# Fitting a nanobody to a Y4mF family antitoxin

An isoleucine sits among acidic side chains on a helix of the target, a Y4mF family antitoxin from a Bacteroidota type II toxin-antitoxin system. The binder is a nanobody. Nothing here has been measured: structures and binding outcomes alike are computed.

Target: MDKKALGNSIRERRKFLKITQEDLADIAEVSERTLRSIEKGEANPELDSLLKICEVLGMSIDINVIK

Starting nanobody: QVQLVETGGGLVQPGGSLRLSCTASGFTGEILGMRWVRQAPGKGLEWLSGILWRSGTATYADSVKGRFTISRDNAKNTLYLQMNSLQPDDTAVYFCAAYALPISGGDGRPSLYLYWGQGTQVTVSS

Backbone model:
Amino acid sequence: MDKKALGNSIRERRKFLKITQEDLADIAEVSERTLRSIEKGEANPELDSLLKICEVLGMSIDINVIK
Amino acid sequence: QVQLVETGGGLVQPGGSLRLSCTASGFTGEILGMRWVRQAPGKGLEWLSGILWRSGTATYADSVKGRFTISRDNAKNTLYLQMNSLQPDDTAVYFCAAYALPISGGDGRPSLYLYWGQGTQVTVSS
């Protein structure tokens, strides 16, 4: 998974829930600009920011061994 | 119907402490996060602190960091704000607010909504 695929997953889940970027940013305490950059796959966010966004969206981040 | 009710406000001397409570009722869907906001006389709204409901992850405004502690009790659907080292400029009406997704009614699509309490007065004066 790369940053663009991760960003697309976040964006699609947010749209499914009908949560605006403004509201998601507000709940997660990140800037709208940062959130927009994450969704576009252009950001290198702090892990805490990503974890907060994912929690609000009911998403988890999984780490797997590559075979 | 959804209600948020703040309690615990009152008069306290400078340097004192208060604990505010906000009890949520009537929610049929998921609470995503809650927050405390205050409005001092003649001023706008000031965000103080927020908490993500599932994890309890807390965030604070610089003006209250170290003095205020946000927490929640999921079993009681209650949000708390412990306020220590209160000073006269902490005098304000304190509001709780909640972002929540109701249980889907139409077409299976949830909609985010921001709910507000009616506020509780805190007065810090000698």
């Amino acid at each position: 998974m790369d940053k663009k695929a991760l960003g697309n997953s976040i964006r699609e889940r947010r749209k499914f829930l009908k949560i605006t970027q403004e509201d998601l940013a507000d709940i997660a305490e990140v800037s709208e600009r940062t959130l927009r950059s994450i969704e576009k796959g252009e950001a290198n966010p702090e892990l805490d920011s990503l974890l907060k966004i994912c929690e609000v969206l009911g998403m988890s981040i999984d780490i797997n061994v590559i075979k | 119907q959804v209600q948020l009710v703040e309690t615990g406000g009152g008069l306290v001397q400078p340097g004192g402490s208060l604990r505010l409570s906000c009890t949520a009722s009537g929610f049929t869907g998921e609470i995503l996060g809650m927050r405390w906001v205050r409005q001092a006389p003649g001023k706008g709204l000031e965000w103080l602190s927020g908490i993500l409901w599932r994890s309890g992850t807390a965030t604070y405004a610089d003006s209250v960091k170290g003095r205020f502690t946000i927490s929640r009790d999921n079993a009681k659907n209650t949000l708390y704000l412990q306020m220590n080292s209160l000073q006269p400029d902490d005098t304000a009406v304190y509001f709780c607010a909640a972002y929540a997704l109701p249980i889907s009614g139409g077409d299976g699509r949830p909609s985010l909504y921001l709910y507000w309490g009616q506020g509780t007065q805190v007065t810090v004066s000698s």

Numbering is sequential along each chain, and residues belong to the nanobody unless marked as the target's. Each trial modifies the baseline, the best design so far.

## Trial 1

Q: Tyr99 lies against target Asp23, Asp26 and Ile27, hydrogen-bonding to Asp26; Leu32 and Leu101 only graze the surface. How do Leu32→Phe, Tyr99→Thr and Leu101→Phe look for binding?

A: Very poor; predicted binding deteriorates sharply, with no reliable pose. Threonine may fall short of tyrosine's partners, or the phenylalanines may crowd the interface.

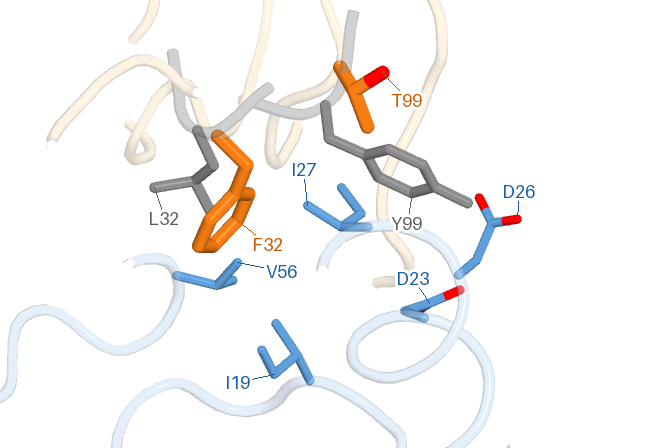
Tyr99→Thr and Leu32→Phe near target Asp23, Asp26 and Ile27, with old side chains gray, new ones orange and target residues blue. Only one of the repeated predictions is pictured each time, with dashes for its possible hydrogen bonds; some don't hold up in repeat predictions, and the text doesn't count them.

## Trial 2

Q: Ser104 and Gly105, in CDR3, make no lasting target contact. Would Ser104→Asp with Gly105→Pro make binding worse or better?

A: Better, by prediction, and this becomes the baseline. Asp104 and Asp107 form salt bridges with target Lys18, and Leu101 settles against target Leu17 and Ile19, though Tyr99 loses some packing. Charge pairing probably helps, while proline may stiffen the loop.

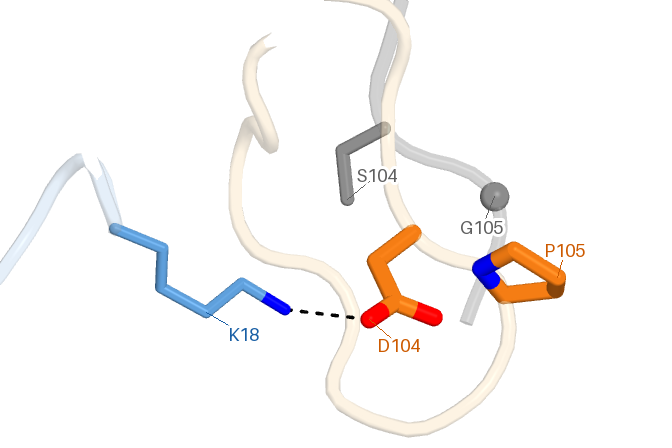
Ser104→Asp and Gly105→Pro, with target Lys18.

## Trial 3

Q: Asp104 pairs with target Lys18, Arg109 rests on target Phe16 and Lys18, and Tyr113 has no steady partner. Do Asp104→Ser, Arg109→Gly and Tyr113→Arg improve or worsen binding?

A: They worsen predicted binding. Gly109 only brushes target Lys18, and Ser104 and Arg113 hold nothing. Losing both salt bridges to that lysine is a plausible cause.

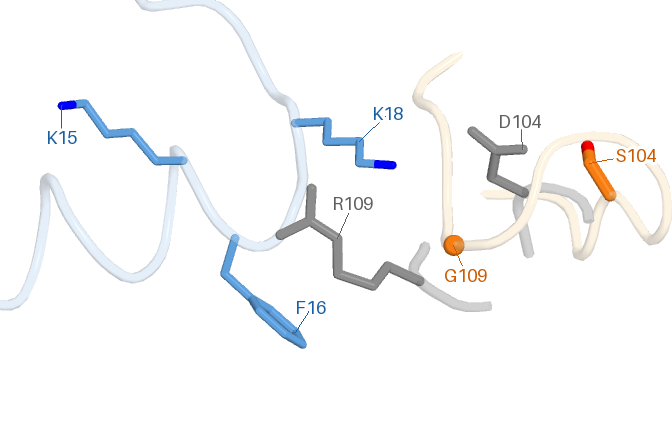
Arg109→Gly and Asp104→Ser, with target Phe16 and Lys18.

## Trial 4

Q: Gly33 has no steady contact, Arg54's backbone hydrogen-bonds to target Glu55, and Arg109 meets target Phe16 and Lys18. Is binding preserved with Gly33→Ser, Arg54→Leu and Arg109→Asp?

A: No, modelled binding is greatly reduced. Leu54 keeps the backbone bond, while Ser33 grazes target Ile27 and Asp109 grazes target Lys18. Arg35 loses its salt bridge to target Glu29, and Leu52 and Leu101 lose packing, suggesting a shifted fit.

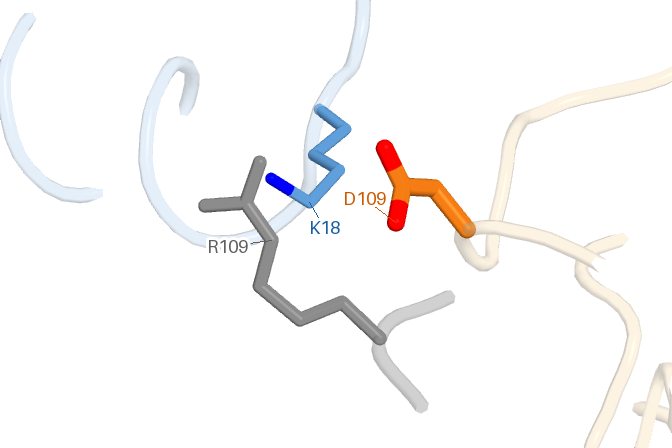
Arg109→Asp beside target Lys18.

## Trial 5

Q: Leu32 leans on target Ile27, and Ser55 hydrogen-bonds to target Glu55 through backbone and side chain. What do Leu32→Asn and Ser55→Arg mean for engagement?

A: Much weaker engagement is expected, and no dependable pose emerges. Asparagine probably covers the isoleucine poorly, and arginine, despite its complementary charge, may be too long to replace serine.

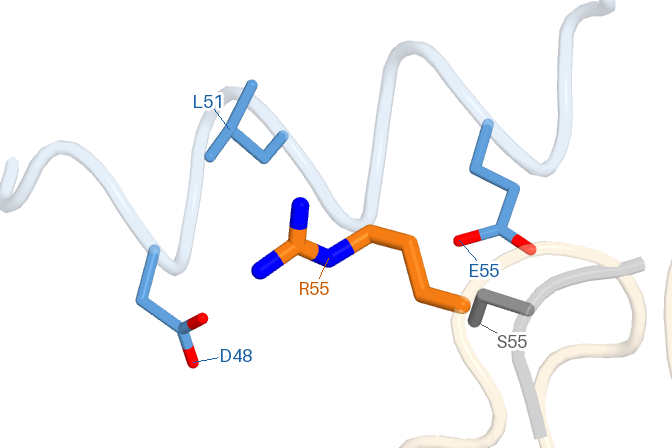
Ser55→Arg, with target Asp48, Leu51 and Glu55.

## Trial 6

Q: Arg54 contacts target Glu55, Leu101 covers target Leu17 and Ile19, and Leu112 covers target Ile19, Asp23 and Ile27. With Arg54→Tyr, Leu101→Tyr and Leu112→Arg, is binding increased, decreased or unchanged?

A: Greatly decreased in the prediction, with the pose uncertain. This mostly hydrophobic patch may reject extra bulk or buried charge.

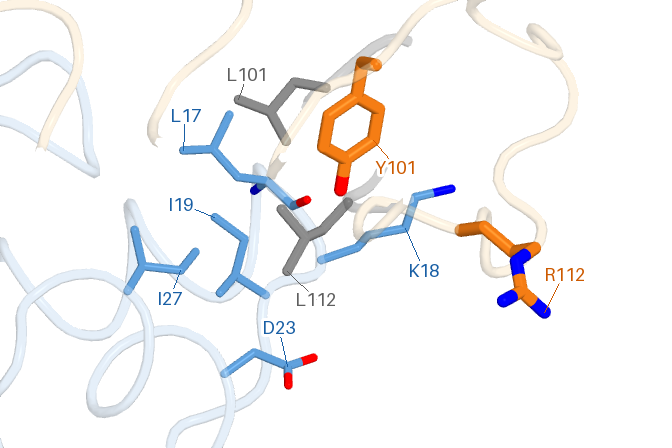
Leu112→Arg and Leu101→Tyr, with target Leu17, Ile19 and Ile27.

## Trial 7

Q: In CDR2, Thr57 skims target Lys52 and Thr59 rests on target Glu29. How do Thr57→Gln and Thr59→Tyr look?

A: Poor; computed binding deteriorates. Yet Gln57 hydrogen-bonds to target Asp48 and lies along target Lys52, while Tyr59 keeps threonine's partner. The contacts do not explain this loss.

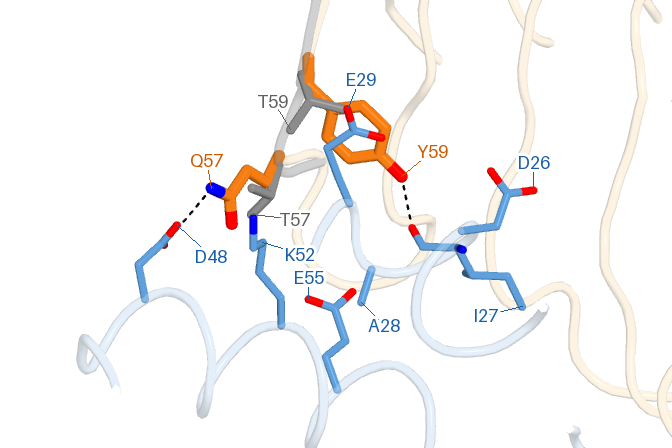
Thr59→Tyr and Thr57→Gln, with target Glu29, Asp48 and Lys52.

## Trial 8

Q: Arg35 in CDR1 forms salt bridges with target Asp26 and Glu29; Leu52 in CDR2 nestles among target Ile27, Lys52 and Glu55. Would Arg35→Asn with Leu52→Asn bind worse or better?

A: Far worse, by prediction, with no trustworthy pose. Asparagine offers neither arginine's charge nor leucine's nonpolar surface, so either substitution could be responsible.

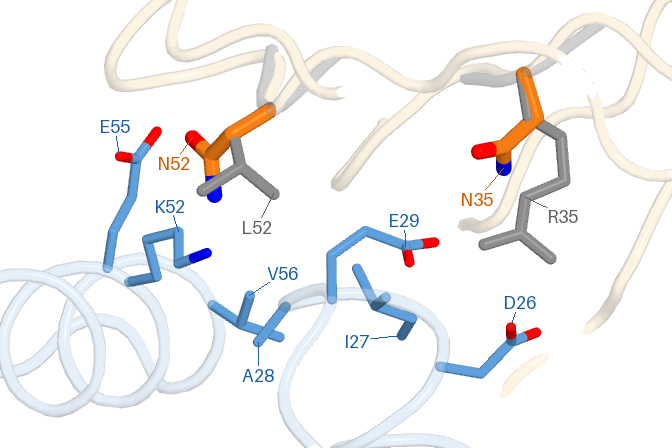
Leu52→Asn and Arg35→Asn, with target Asp26, Ile27 and Glu29.

## Trial 9

Q: Leu52 and Leu112 both press against target Ile27. Do Leu52→Asn and Leu112→Tyr improve or worsen binding?

A: They greatly worsen modelled binding, leaving the placement unresolved. One leucine turns polar and the other bulky, which may spoil the close fit around the isoleucine.

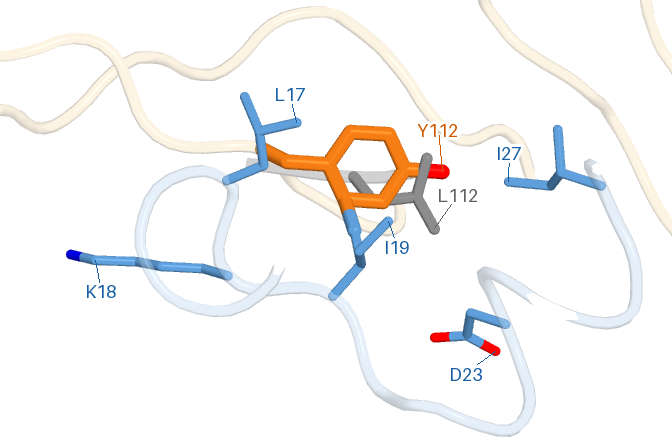
Leu112→Tyr, with target Ile19, Asp23 and Ile27.

## Trial 10

Q: In CDR3, Pro110 sits on target Phe16 and Leu17, and Ser111 brushes target Leu17 and Lys18. Is binding preserved with Pro110→Arg and Ser111→Arg?

A: No, predicted binding is reduced. Arg110 scarcely reaches target Leu17, Arg111 finds no partner, and both salt bridges to target Lys18 disappear. Added positive charge probably suits this lysine poorly, and losing proline may loosen the loop.

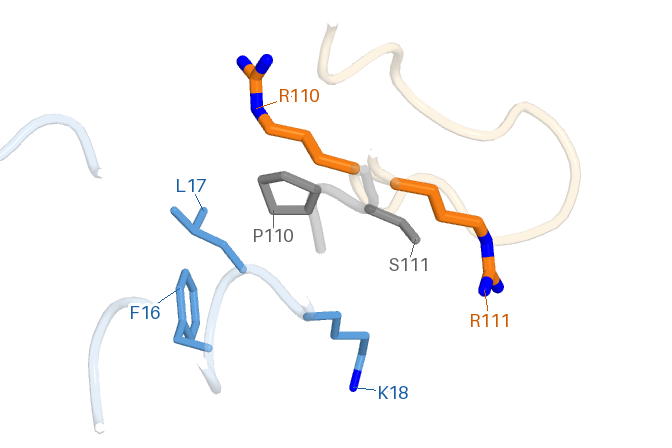
Pro110→Arg and Ser111→Arg, with target Phe16, Leu17 and Lys18.

## Trial 11

Q: Leu52 touches target Ile27, Lys52 and Glu55, and Asp104 pairs with target Lys18. What follows for engagement from Leu52→Gln and Asp104→Glu?

A: Much weaker engagement is expected, without a credible pose. Glutamate keeps the charge, so the polar amide at 52 is the likelier cause, though it is not tested alone.

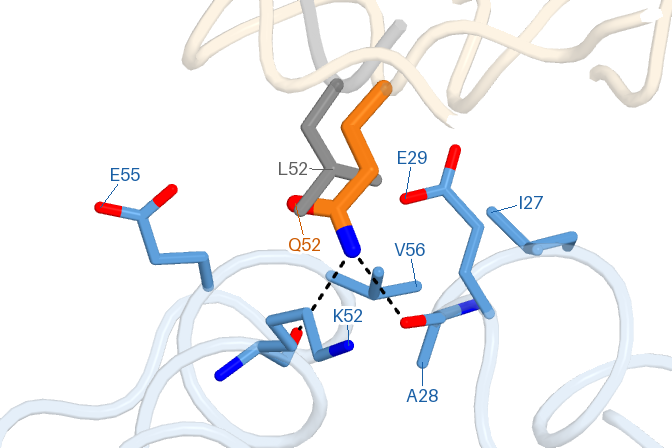
Leu52→Gln, with target Ile27, Lys52 and Glu55.

## Trial 12

Q: Glu30 and Pro102 lack steady contacts; Arg109 lies against target Phe16 and the like-charged Lys18. With Glu30→Val, Pro102→Leu and Arg109→Asp, is binding increased, decreased or unchanged?

A: Increased in the prediction, and all three join the baseline. Asp109 packs against target Lys18 and takes over the salt bridging from Asp104 and Asp107; Val30 and Leu102 gain no contacts. Replacing repulsion with attraction plausibly helps, but context matters: Asp109 forms no such bridge in trial 4.

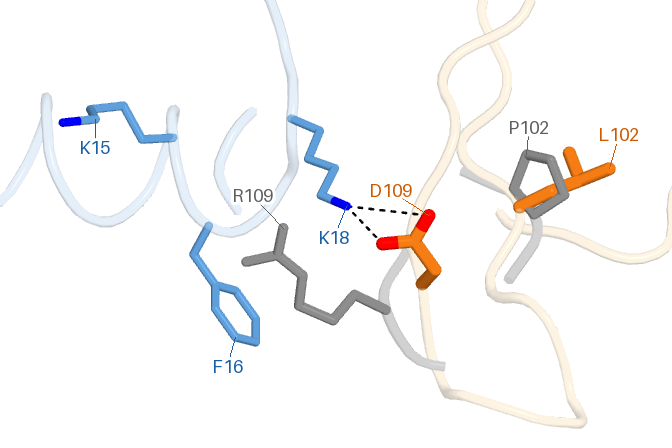
Arg109→Asp and Pro102→Leu, with target Phe16 and Lys18.

## Trial 13

Q: Thr59 meets target Glu29, and Leu112 covers target Ile19, Asp23 and Ile27. How do Thr59→His and Leu112→Asn look?

A: Very poor; computed binding falls steeply. His59 keeps its neighbor, but Asn112 disengages and Asp109's salt bridge breaks. New hydrogen bonds from Tyr113 to target Thr20 and Asp23 apparently cannot offset the lost hydrophobic packing.

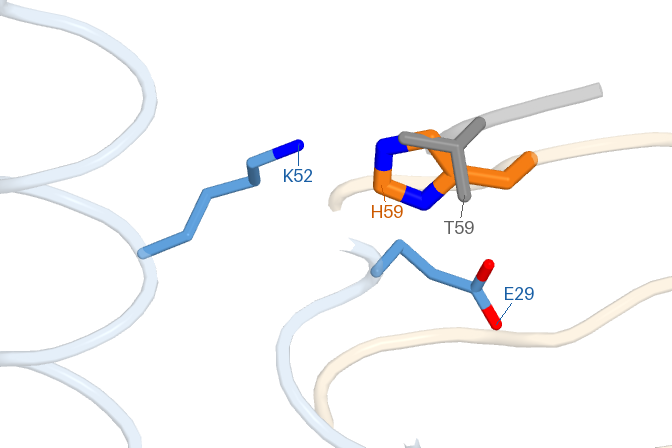
Thr59→His, with target Glu29 and Lys52.

## Trial 14

Q: Leu52 fits among target Ile27, Lys52 and Glu55, and Trp53 just reaches that glutamate. Would Leu52→Trp with Trp53→Asn bind worse or better?

A: Far worse, as modelled, with no reliable placement. Tryptophan is hydrophobic but may overfill leucine's space, and removing Trp53 could reshape CDR2.

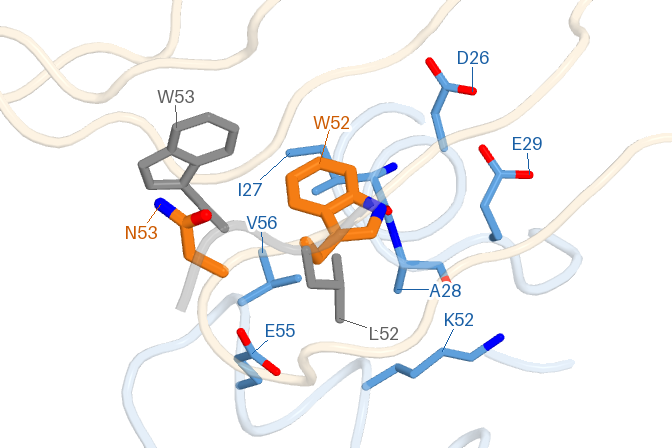
Leu52→Trp and Trp53→Asn, with target Ile27, Lys52 and Glu55.

## Trial 15

Q: Leu52 and Tyr99 share target Ile27, while Thr59 touches target Glu29. Do Leu52→Tyr, Thr59→Asn and Tyr99→Asn improve or worsen binding?

A: They worsen predicted binding severely, and the pose is uncertain. Enlarging one partner of the isoleucine while shrinking another probably disrupts the shape match.

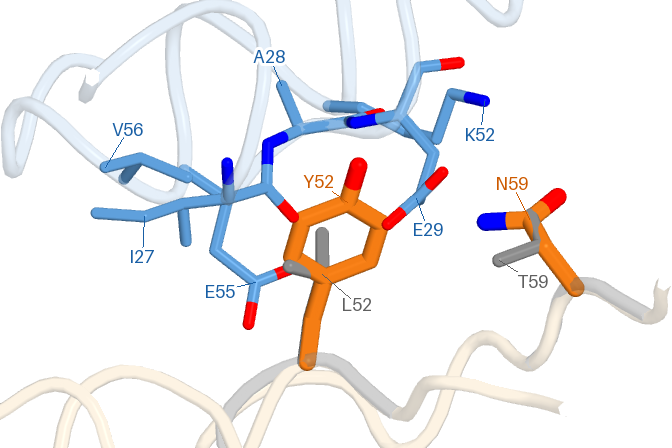
Leu52→Tyr and Thr59→Asn, with target Ile27, Glu29 and Lys52.

## Trial 16

Q: Ser55 hydrogen-bonds to target Glu55, and Tyr99 to target Asp26. Is binding preserved with Ser55→Arg and Tyr99→Val?

A: No, computed binding is much reduced, with no convincing pose. Each substitution removes a hydroxyl that donates to a carboxylate, so both may contribute.

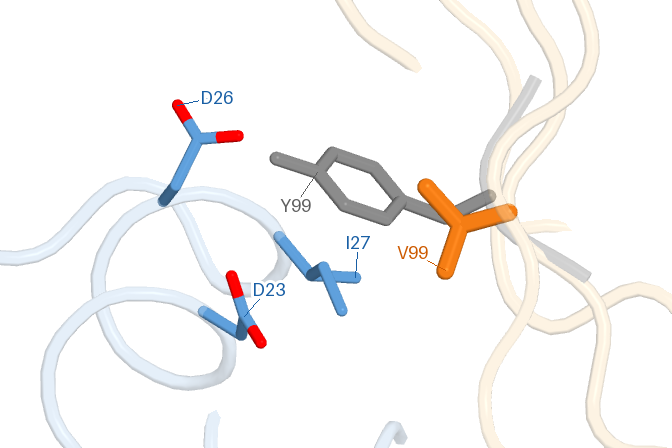
Tyr99→Val, with target Asp23, Asp26 and Ile27.

## Trial 17

Q: Trp53 grazes target Glu55, Arg54 bonds to it, and Tyr99 spans target Asp23, Asp26 and Ile27. What do Trp53→Tyr, Arg54→Leu and Tyr99→Trp do to engagement?

A: Much weaker engagement is predicted. Positions 53 and 54 keep their contacts, but Trp99 loses both packing and the hydrogen bond with target Asp26. An aromatic ring alone seems insufficient.

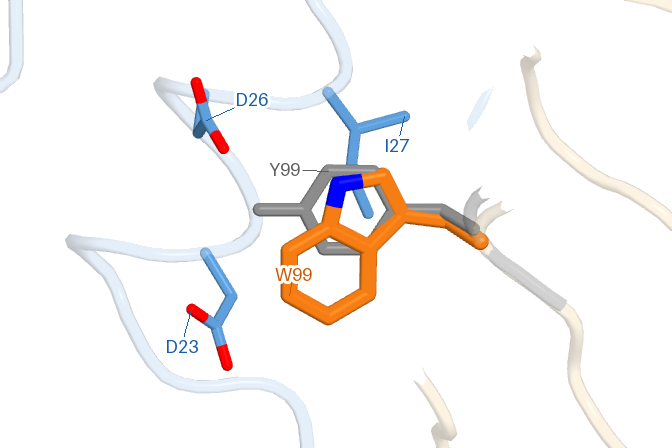
Tyr99→Trp, with target Asp23, Asp26 and Ile27.

## Trial 18

Q: Arg54 rests on and hydrogen-bonds to target Glu55; Ala100 has no steady partner. With Arg54→Leu and Ala100→Ile, is binding increased, decreased or unchanged?

A: About unchanged in the prediction, so the baseline stays. Ile100 gains no contact and some packing slips elsewhere, but Leu54 keeps the bond, which needs only backbone. This suggests that other substitutions drive the losses in trials 4 and 17.

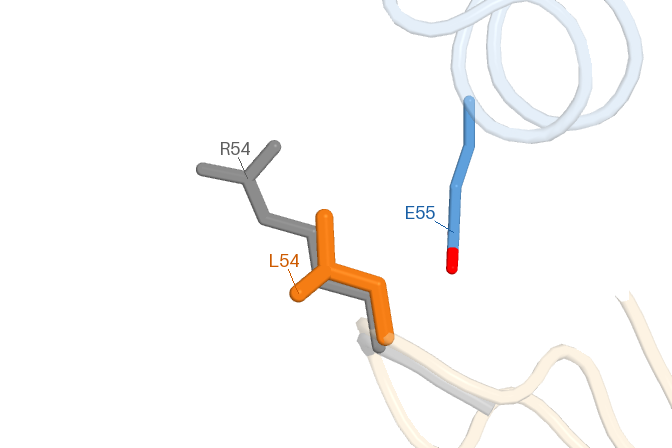
Arg54→Leu beside target Glu55.

## Trial 19

Q: Tyr99 spans target Asp23, Asp26 and Ile27, and Leu101 covers target Leu17 and Ile19. How do Tyr99→Val and Leu101→Phe look?

A: Very poor; modelled binding drops sharply, without a dependable pose. Every variant lacking Tyr99 fares badly, which implicates valine without clearing phenylalanine.

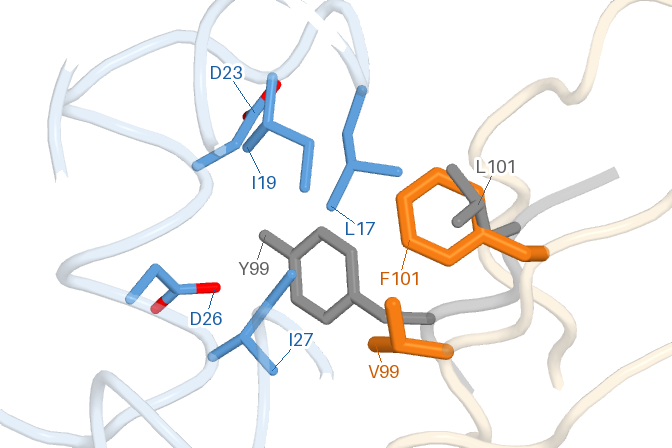
Tyr99→Val and Leu101→Phe, with target Leu17, Ile19, Asp26 and Ile27.

## What this target wants

The best design, from trial 12, carries Glu30→Val, Pro102→Leu, Ser104→Asp, Gly105→Pro and Arg109→Asp. It has a confidently modelled interface and is predicted to bind far better than the start.

Final nanobody: QVQLVETGGGLVQPGGSLRLSCTASGFTGVILGMRWVRQAPGKGLEWLSGILWRSGTATYADSVKGRFTISRDNAKNTLYLQMNSLQPDDTAVYFCAAYALLIDPGDGDPSLYLYWGQGTQVTVSS

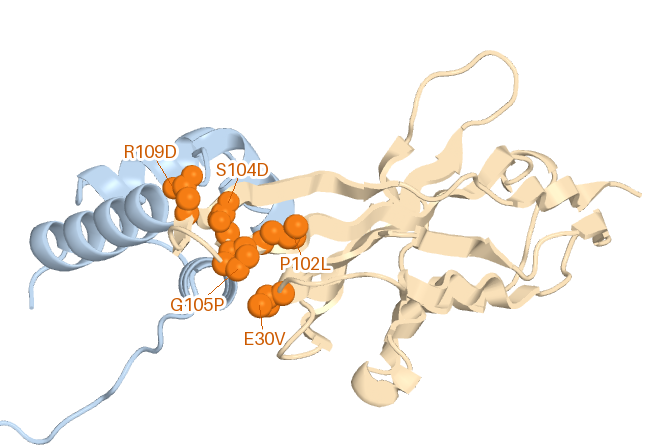
The final complex, with the target pale blue, the nanobody pale orange and side chains that differ from the start as orange spheres.

The predictions favor leucines at 52, 101 and 112 over the target's hydrophobic Leu17, Ile19 and Ile27. Around them, they favor partners for the target's acids: Arg35 for target Asp26 and Glu29, Tyr99 for target Asp26, and Ser55 plus the backbone at 54 for target Glu55. Position 54 accepts arginine or leucine. Both improvements place a CDR3 aspartate against target Lys18.

Because substitutions come in groups, these preferences are inferences. The predictions disfavor polar or bulky replacements at 52 and 112, giving up Tyr99 or Ser55, and adding positive charge near target Lys18.